The surface to be covered is a greasy groove between helices, rimmed with charge, on an EF-hand protein from Anaeramoeba flamelloides. EF-hands are helix-loop-helix motifs best known for binding calcium, and the sequence shown may be one domain of the protein. The binder is a 92-residue minibinder. Structures and outcomes alike are computed: models of each interface are generated and then scored, and nothing here is measured.

Target sequence: MELQDNQKAEIKEAFDLFDKDGDGKVEGSSIGTILRSLGINPTLKEIEELEQEIETNEEGILTFQSFLTKVTSRYKEKDTFEDVEKAFRTFDPEDQGWVPTDELRELLTTIGEPLTKEEVDELIKEADPEETGKIVYKKLIPKMLEKIN
Starting binder sequence: LSRRLRRYVTRFFERYGISPEYQREFEEYLDEFPEGMRRARAFGRDLLRSLPDEVGESRDDYEADLEEVMEYVDEGYRLRWRFLRYERRRRQ

Structure prediction before any mutation:
Amino acid sequence: MELQDNQKAEIKEAFDLFDKDGDGKVEGSSIGTILRSLGINPTLKEIEELEQEIETNEEGILTFQSFLTKVTSRYKEKDTFEDVEKAFRTFDPEDQGWVPTDELRELLTTIGEPLTKEEVDELIKEADPEETGKIVYKKLIPKMLEKIN
Amino acid sequence: LSRRLRRYVTRFFERYGISPEYQREFEEYLDEFPEGMRRARAFGRDLLRSLPDEVGESRDDYEADLEEVMEYVDEGYRLRWRFLRYERRRRQ
Repeated sequence: MELQDNQKAEIKEAFDLFDKDGDGKVEGSSIGTILRSLGINPTLKEIEELEQEIETNEEGILTFQSFLTKVTSRYKEKDTFEDVEKAFRTFDPEDQGWVPTDELRELLTTIGEPLTKEEVDELIKEADPEETGKIVYKKLIPKMLEKIN
Repeated sequence: LSRRLRRYVTRFFERYGISPEYQREFEEYLDEFPEGMRRARAFGRDLLRSLPDEVGESRDDYEADLEEVMEYVDEGYRLRWRFLRYERRRRQ
């Protein structure tokens, strides 16, 4: 797949956020986080395979050129509406079309590096502006996927 | 862990009779993104080696169930990351 110049610039910007020394190198363990910042959401298994590849073939160091190659092969894997809908359905096993607002808040504040309470409050106001207590995720997903100018 | 994610983890540990102290340690690893996911999987696999012999014939079932739990938790992390990306875009 051939990337356009604006796509390459986006990829460079994402990589540079993790290149704290400015030497064009990041730890291979960062690859999952960088890919996700670009909207490429690999599974944990895929991240483990990528990290092992970097450890084995590149001594655990991810260069921008290697990262660009790995992104190019995966850029078509950016989230679609259906991908995000499936993720929400994991938390809506009864297929009601919504998840409880409290459950989403809990997810955002307890897993990994949590959003602040203030950040979550702002997101919830956008997701449930009428304060129904329900996140109707099919309405939310287009906002999560659109480019904000 | 969210309540729903914790329920999935609890169901797994109860099915195999594993004590709550091991469940708490597993859950602590799950909170350490992203290295914690790898540690949680390794910890779960190590527990299989310490299970009684009568459980040993269920090794494939245990490993499949552990991977199912890991995939469920991973989906939660990936959903959370989508919200982080969305929040970051809103501020720009």

The target's groove is lined by Phe88, Phe91, Leu104, Leu107, Leu108, Leu123, Leu140 and Met144. Around it lie acidic residues, including Glu103, Glu106, Glu119, Glu122 and Glu126, and a second patch near Arg36, Asn41 and Leu44. In the starting model, the binder's helix 4 does most of the covering. Its Phe83 sits deep among the greasy residues, while helix 1 and helix 3 add contacts at the edges. This design is the first template, and each trial is compared with the template of the moment.

## Trial 1: G76S

What happens when the small Gly76, on the binder's helix 4, gains a short polar side chain through G76S?

Prediction: affinity is essentially unchanged, so the template stays. Gly76 only grazes the target's Phe91 and Leu107, and Ser76 rests on Phe91 a little more firmly. Elsewhere the model loses two salt bridges, binder Arg38 to target Glu51 and binder Asp74 to target Arg36. The serine is small, which probably explains why it changes little by itself.

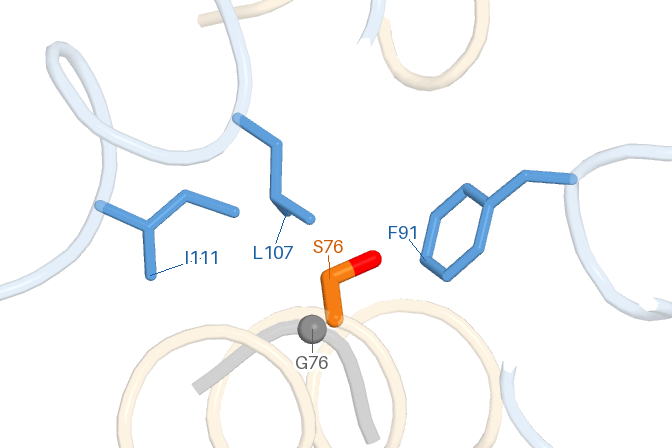
G76S in close-up, with the old side chain gray, the new one orange, and target residues Phe91, Leu107 and Ile111 blue. In every panel, a dashed line is a polar contact in that particular model; only those that persist from model to model count as bonds in the text.

## Trial 2: S2K and Y86F

Can the binder take a positive charge in its N-terminal loop (S2K) and lose a hydroxyl on helix 4 (Y86F) at the same time?

Prediction: the pair has almost no effect on binding, and the template is kept. Lys2 still touches the target's Glu106 and adds a hydrogen bond from its own backbone. Tyr86 gives up its hydrogen bond to target Glu126, yet Phe86 still covers Leu123, Lys143 and Met144 and now lies against Glu126 too. Most of the contact at position 86 seems to come from the aromatic ring, which both versions have.

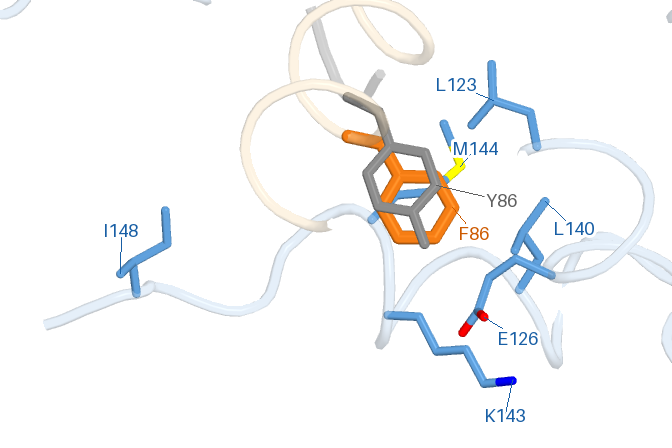
Y86F in close-up, with target residues Leu123, Glu126, Leu140, Lys143, Met144 and Ile148.

## Trial 3: M37H

Met37, on the binder's helix 3, is flexible and greasy. Does M37H, which brings in a more polar ring, make a difference?

Prediction: no clear change in affinity, and the template stands. Both side chains lie against the target's Leu44. The model also loses the salt bridge from binder Asp74 to target Arg36, while binder Tyr77 picks up contact with Leu44. With the main contact retained, a near-neutral result is unsurprising.

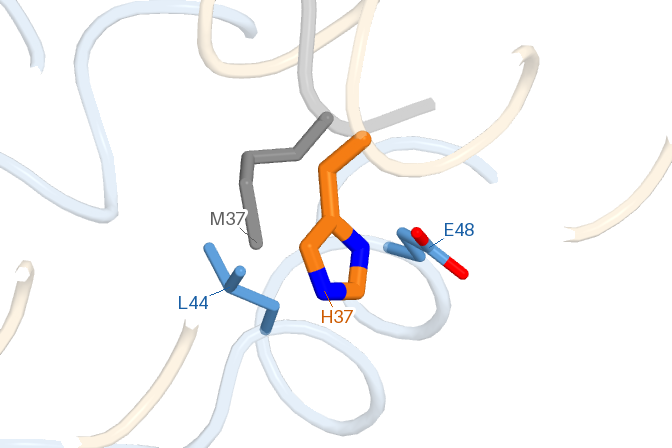
M37H in close-up, with target residues Leu44 and Glu48.

## Trial 4: G76S and W81N

G76S returns, now joined by W81N, which swaps a large aromatic on helix 4 for a small polar residue. Is giving up that much surface a bad trade?

Prediction: affinity is higher, and the double mutant becomes the template. Trp81 covers the target's Thr33, Arg36 and Ser37; Asn81 drops all three and hydrogen-bonds to Asn41 instead. Binder Phe33 also gains contact with Ile111, and binder Met70 with Leu44. Since G76S alone is nearly neutral, the gain points to W81N or to the two together. A small polar side chain may simply suit this polar edge better than a bulky ring.

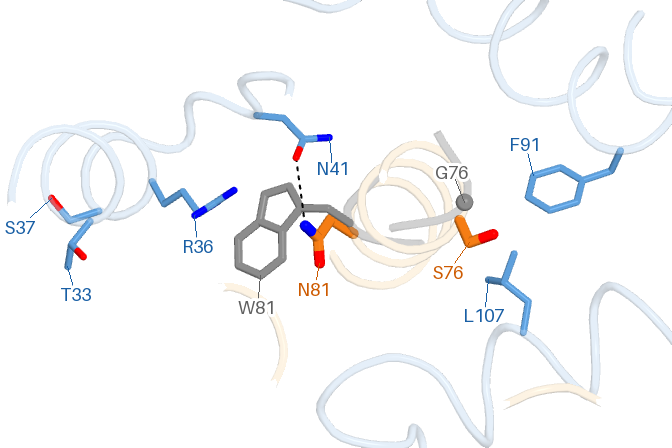
W81N and G76S in close-up, with target residues Thr33, Arg36, Ser37, Asn41, Phe91 and Leu107.

## Trial 5: R3K, F33Y and E67Q

Three mild-looking mutations arrive together: R3K on helix 1, F33Y in the loop before helix 3, and E67Q on helix 4. Do they stay mild?

Prediction: the trio is computed to be unfavorable, so the template is unchanged. Lys3 keeps its backbone hydrogen bond to target Glu106 but loses the salt bridge that Arg3 makes there. Phe33 covers Ile111 and Gly112, whereas Tyr33 turns to Arg36, with packing and a hydrogen bond. Residue 67 has no steady contact in either version. The lost contacts at positions 3 and 33 may both matter, but the trial cannot separate them.

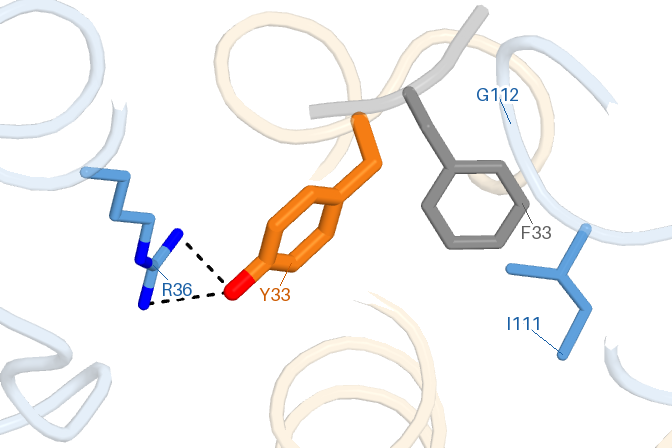
F33Y in close-up, with target residues Arg36, Ile111 and Gly112.

## Trial 6: D74I

Asp74 sits on helix 4, facing the target's Thr43 and Leu44. Would the greasy side chain of D74I be happier beside a leucine?

Prediction: the mutation strongly destabilizes the complex, and the template remains. Asp74 touches Thr43 and Leu44, and its side chain hydrogen-bonds to the backbone of Leu44. Ile74 loses all of this and meets Leu17 instead, while binder Phe33 and Pro34 lose their own contacts nearby. Isoleucine's side chain cannot hydrogen-bond, which is a likely part of the penalty.

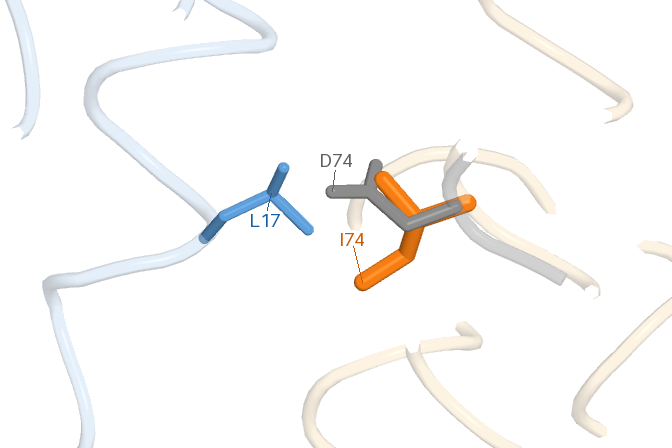
D74I in close-up, with the old binder laid onto the new pose and target residue Leu17 drawn.

## Trial 7: V9I, R41K and R82W

Here V9I adds a little bulk on helix 1, R41K keeps the charge on helix 3, and R82W trades a charge for a large aromatic on helix 4. Can tryptophan make up for a lost salt bridge?

Prediction: the set is predicted to strengthen binding, and all three mutations enter the template. Arg82 pairs with the target's Asp79 and touches Val84. Trp82 hydrogen-bonds to Asp79 and spreads over Asn41, Asp79, Asp83, Val84, Ala87 and Ile148. Lys41 only grazes Glu48, where Arg41 has a salt bridge, and residue 9 has no steady contact before or after. The broad surface of Trp82 is the likeliest source of the gain, though it is not tested alone.

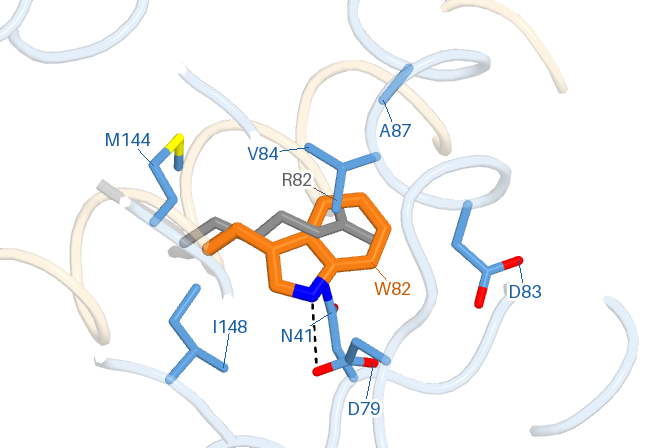
R82W in close-up, with target residues Asn41, Asp79, Asp83, Val84, Ala87, Met144 and Ile148.

## Trial 8: E35D

What does it cost to shorten an acidic side chain on helix 3 by one carbon, as E35D does?

Prediction: affinity holds about level, and the template is not replaced. Glu35 only brushes the target's Ser29, Ser30 and Thr33, and Asp35 keeps just the light touch on Thr33. There is little contact here to lose.

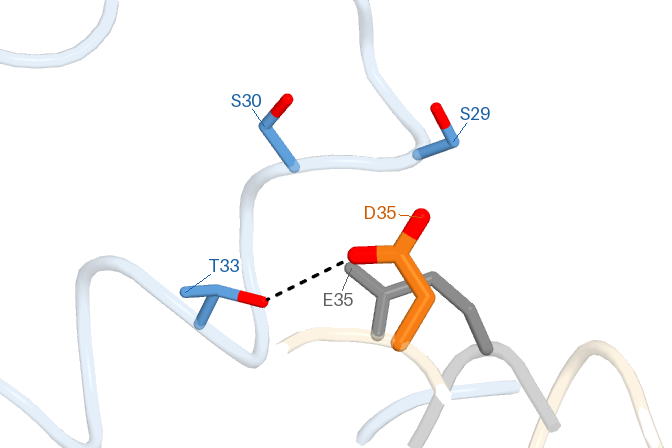
E35D in close-up, with target residues Ser29, Ser30 and Thr33.

## Trial 9: R78F

Arg78, on helix 4, lies close to the target's Arg36, a like charge. Does removing the positive charge with R78F relieve the interface?

Prediction: affinity is lower, so the template keeps its arginine. Arg78 hydrogen-bonds to Asn41 through both its backbone and its side chain, and it also covers Pro42 and Thr43. Phe78 keeps only packing on Asn41 and reaches Asp83, Val84 and Ala87. Meanwhile binder Trp82 loses its contacts with Asn41 and Asp79. Phenylalanine cannot replace the side-chain hydrogen bond, which probably outweighs any relief from the nearby charge.

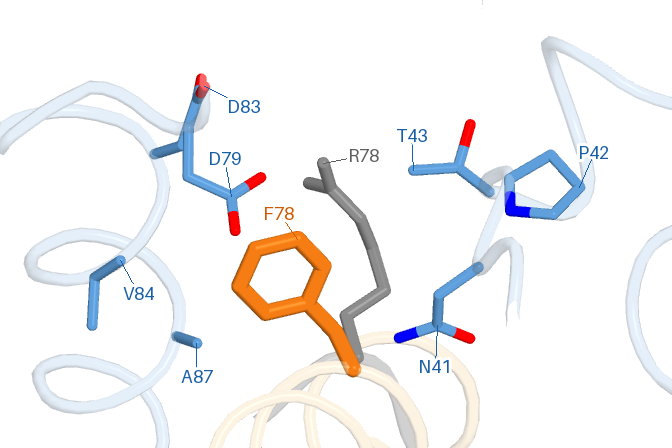
R78F in close-up, with target residues Asn41, Pro42, Thr43, Asp79, Asp83, Val84 and Ala87.

## Trial 10: F33M, E75P and R89K

F33M changes the loop, while E75P and R89K both fall on helix 4. How well does the helix tolerate this set?

Prediction: the combination is predicted to weaken binding, and the template carries on. Pro75 loses the salt bridge that Glu75 makes with target Lys86. Met33 leaves Arg36 and Ile47 for the target's Arg89. Lys89 still touches Lys147 but no longer hydrogen-bonds to the backbone there. The whole pose shifts as well, and binder Ser2 and Arg3 lose Glu106. Proline fits poorly within a helix, so E75P is a plausible culprit, but not an isolated one.

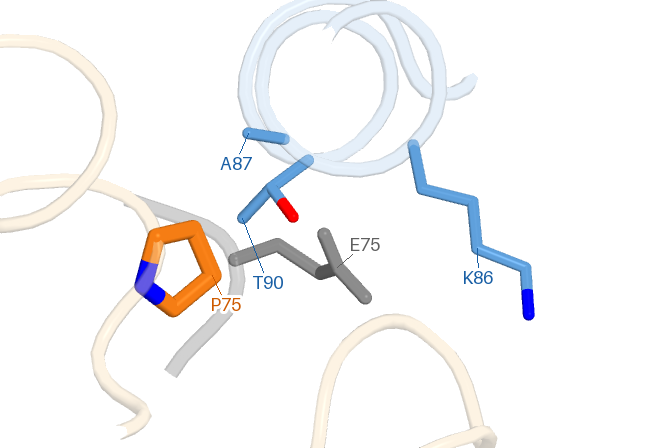
E75P in close-up, with target residues Lys86, Ala87 and Thr90.

## Trial 11: R90L

Arg90, near the end of helix 4, forms salt bridges with the target's Glu122 and Glu126. Is it wise to replace it with an uncharged leucine, R90L?

Prediction: the single mutation is computed to be favorable, and it joins the template. Leu90 gives up both salt bridges but still lies against the same two glutamates. Binder Tyr86 loses its hydrogen bond to Glu126, while binder Phe33 gains Ile111 and binder Tyr77 gains Arg36. These contacts do not really explain the improvement. They show only that the two salt bridges are dispensable in this model.

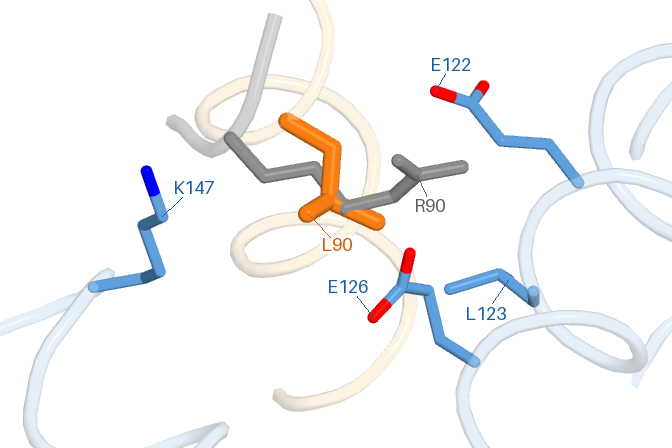
R90L in close-up, with target residues Glu122, Leu123, Glu126 and Lys147.

## Trial 12: L79F, R85E and E87K

On helix 4, L79F enlarges a greasy side chain, while R85E and E87K each reverse a charge. Which way does the balance tip?

Prediction: affinity is much lower, and the template is left alone. Phe79 keeps Ala87, Phe88, Phe91 and Leu107 and adds Leu104. Lys87 gains a salt bridge with Glu119, which Glu87 faces as a like charge. Glu85, however, loses Arg85's salt bridge with Asp79 and its side-chain hydrogen bonds to the backbones of Gly39 and Ile148. Putting a negative charge near Asp79 is the clearest liability, although the three mutations are not separated.

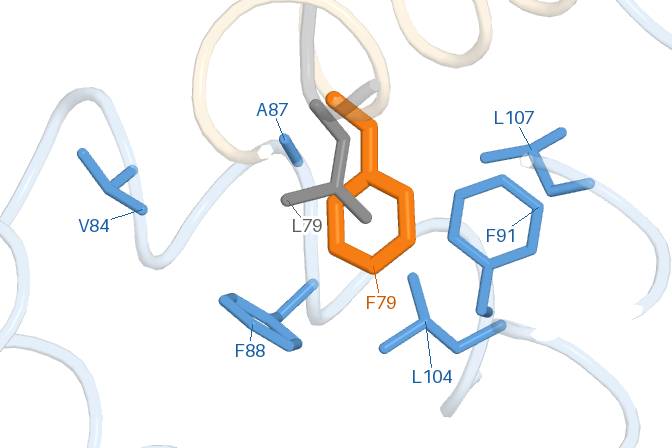
L79F in close-up, with target residues Val84, Ala87, Phe88, Phe91, Leu104 and Leu107.

## Trial 13: Y86I

Position 86 on helix 4 is changed again, this time alone. Will any greasy side chain do, such as the isoleucine of Y86I?

Prediction: the change is predicted to weaken binding severely, and the tyrosine stays in the template. Tyr86 covers the target's Leu123, Glu126, Met144 and Lys147. Ile86 keeps Leu123 and Met144 and finds Ile148, but loses Glu126 and Lys147. Binder Ser2 also loses its backbone hydrogen bond to Thr110. Phenylalanine is tolerated here in an earlier template, so the position appears to need an aromatic ring rather than just greasiness.

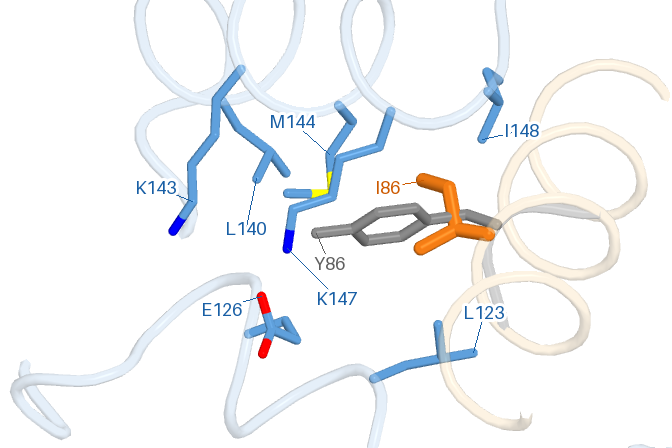
Y86I in close-up, with target residues Leu123, Glu126, Leu140, Lys143, Met144, Lys147 and Ile148.

## Trial 14: P34G, E75L and R80E

P34G loosens the start of helix 3, E75L removes a charge from helix 4, and R80E reverses another. Do such bold changes show up in the outcome?

Prediction: taken together they leave affinity about where it was, and the template does not change. Gly34 barely reaches Arg36. Leu75 loses the salt bridge with Lys86 but covers Lys86, Ala87 and Thr90. Glu80 gives up Arg80's hydrogen bonds to the backbones of Ile111 and Glu113, yet still touches Leu108 and Ile111. Gains and losses may cancel, so this result does not show that each mutation is harmless.

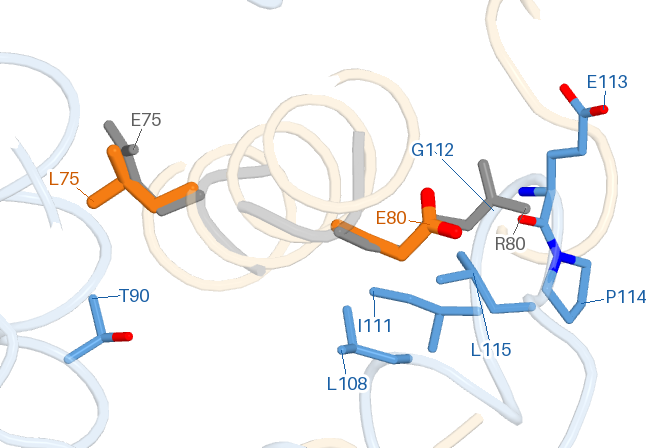
R80E and E75L in close-up, with target residues Thr90, Leu108, Ile111, Gly112, Glu113, Pro114 and Leu115.

## Trial 15: E67V and E87Y

Both mutations remove a negative charge from helix 4. With target glutamates close to Glu87, do E67V and E87Y help?

Prediction: the pair is computed to be unfavorable, and the template holds. Tyr87 does well on paper, touching Glu119, Glu122 and Leu123 and hydrogen-bonding to Glu122. Val67, by contrast, loses Glu67's salt bridge with target Lys45 and has no steady contact. That loss of charge pairing may drive the result, but the pair leaves it unproven.

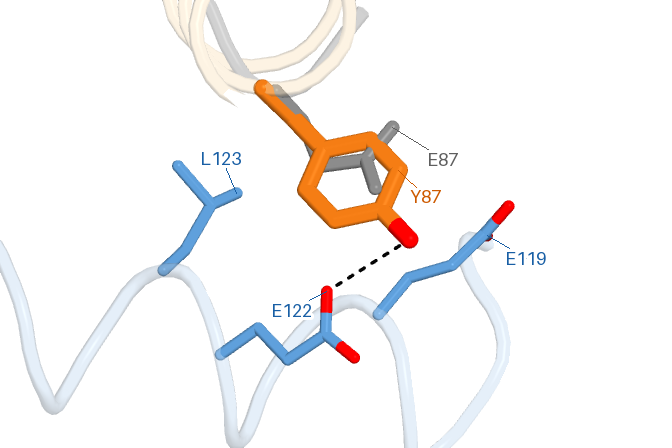
E87Y in close-up, with target residues Glu119, Glu122 and Leu123.

## Trial 16: P34L and L79Q

P34L puts a greasy side chain at the start of helix 3, and L79Q puts a polar one in the middle of helix 4. Can the groove accept the glutamine?

Prediction: the pair destabilizes the complex by a wide margin, and the template survives intact. In the template, Pro34 touches Arg36, while Leu79 sits among Ala87, Phe88, Phe91 and Leu107. The model of the variant is too uncertain for its new contacts to be read. A polar side chain in such a greasy setting is a reasonable suspect, but P34L changes at the same time.

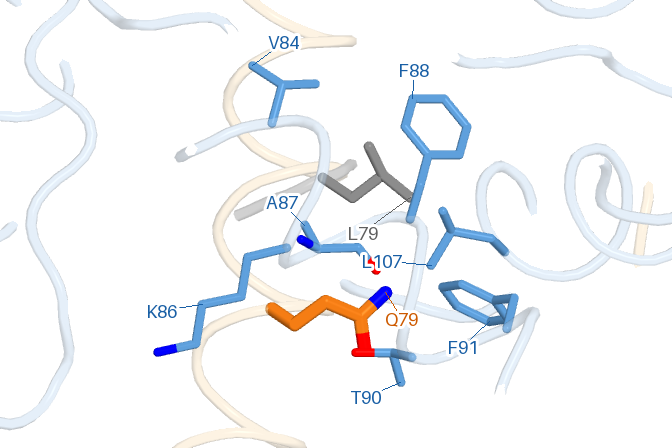
L79Q in close-up, with the variant laid onto the earlier design's pose and target residues Val84, Lys86, Ala87, Phe88, Thr90, Phe91 and Leu107 drawn.

## Trial 17: L84V, R85K and Y86Q

Three neighbors on helix 4 change at once: L84V trims a greasy residue, R85K keeps a positive charge, and Y86Q replaces a ring with a polar chain. Is the charge at 85 enough to hold things together?

Prediction: affinity falls sharply, and the template is retained. Val84 still touches Leu115, and Lys85 keeps the salt bridge with Asp79. But Lys85 loses the hydrogen bonds to the backbones of Gly39 and Ile148, and Gln86 touches only Met144. Losing the ring at 86 is the likeliest major cost, in line with Y86I, though the arginine's lost contacts may add to it.

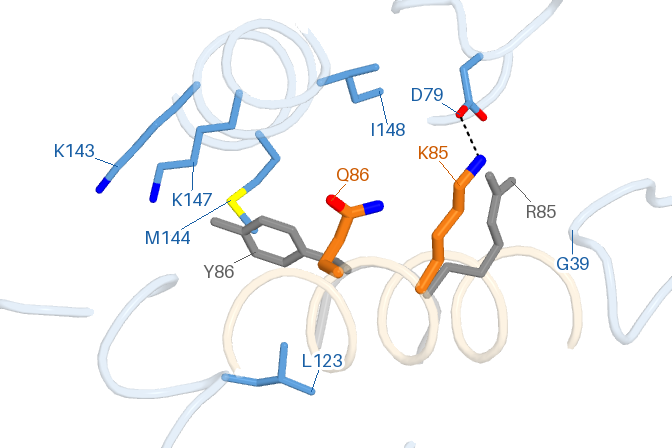
Y86Q and R85K in close-up, with target residues Gly39, Asp79, Leu123, Lys143, Met144, Lys147 and Ile148.

## The best design and what this target wants

The overall best is the template set by R90L. It differs from the start by V9I, R41K, G76S, W81N, R82W and R90L, and its predicted affinity is far higher than the starting design's. Its modelled interface is a confident one.

Final binder sequence: LSRRLRRYITRFFERYGISPEYQREFEEYLDEFPEGMRRAKAFGRDLLRSLPDEVGESRDDYEADLEEVMEYVDESYRLRNWFLRYERRLRQ

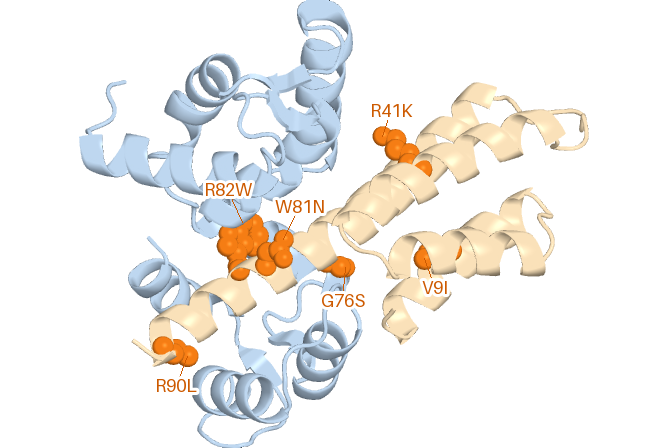
The whole final complex, with the target pale blue, the binder pale orange, and the side chains that differ from the start shown as orange spheres.

The predictions favor a binder whose helix 4 carries the interface. At its center, Phe83 fills the groove between target Phe88, Leu104, Leu108, Leu123, Leu140 and Met144; no trial changes it, so its importance is read from contacts alone. Position 79 seems to want a greasy side chain of leucine's size, since both sets that alter it fare much worse, though never by its change alone. Position 86 wants an aromatic ring: isoleucine alone is strongly unfavorable, while phenylalanine passes in a pair.

Around that core, polar matches count. Asp74 should keep its hydrogen bond to the backbone of target Leu44, and Arg78 its bonds to Asn41; the single changes to isoleucine and phenylalanine both cost affinity. Arg85 looks valuable for its reach to Asp79, Gly39 and Ile148, but it is tested only in company. Tryptophan at 82 and asparagine at 81 arrive in favorable sets, and leucine at 90 is favorable by itself.

What to avoid, then, is greasy residues where the target offers hydrogen bonds, polar ones in the groove, and a negative charge beside Asp79. It is also unwise to count salt bridges as a score: the one at Arg90 can go with a predicted gain, and the glutamates near Glu87 do not make its replacements winners in the sets tried.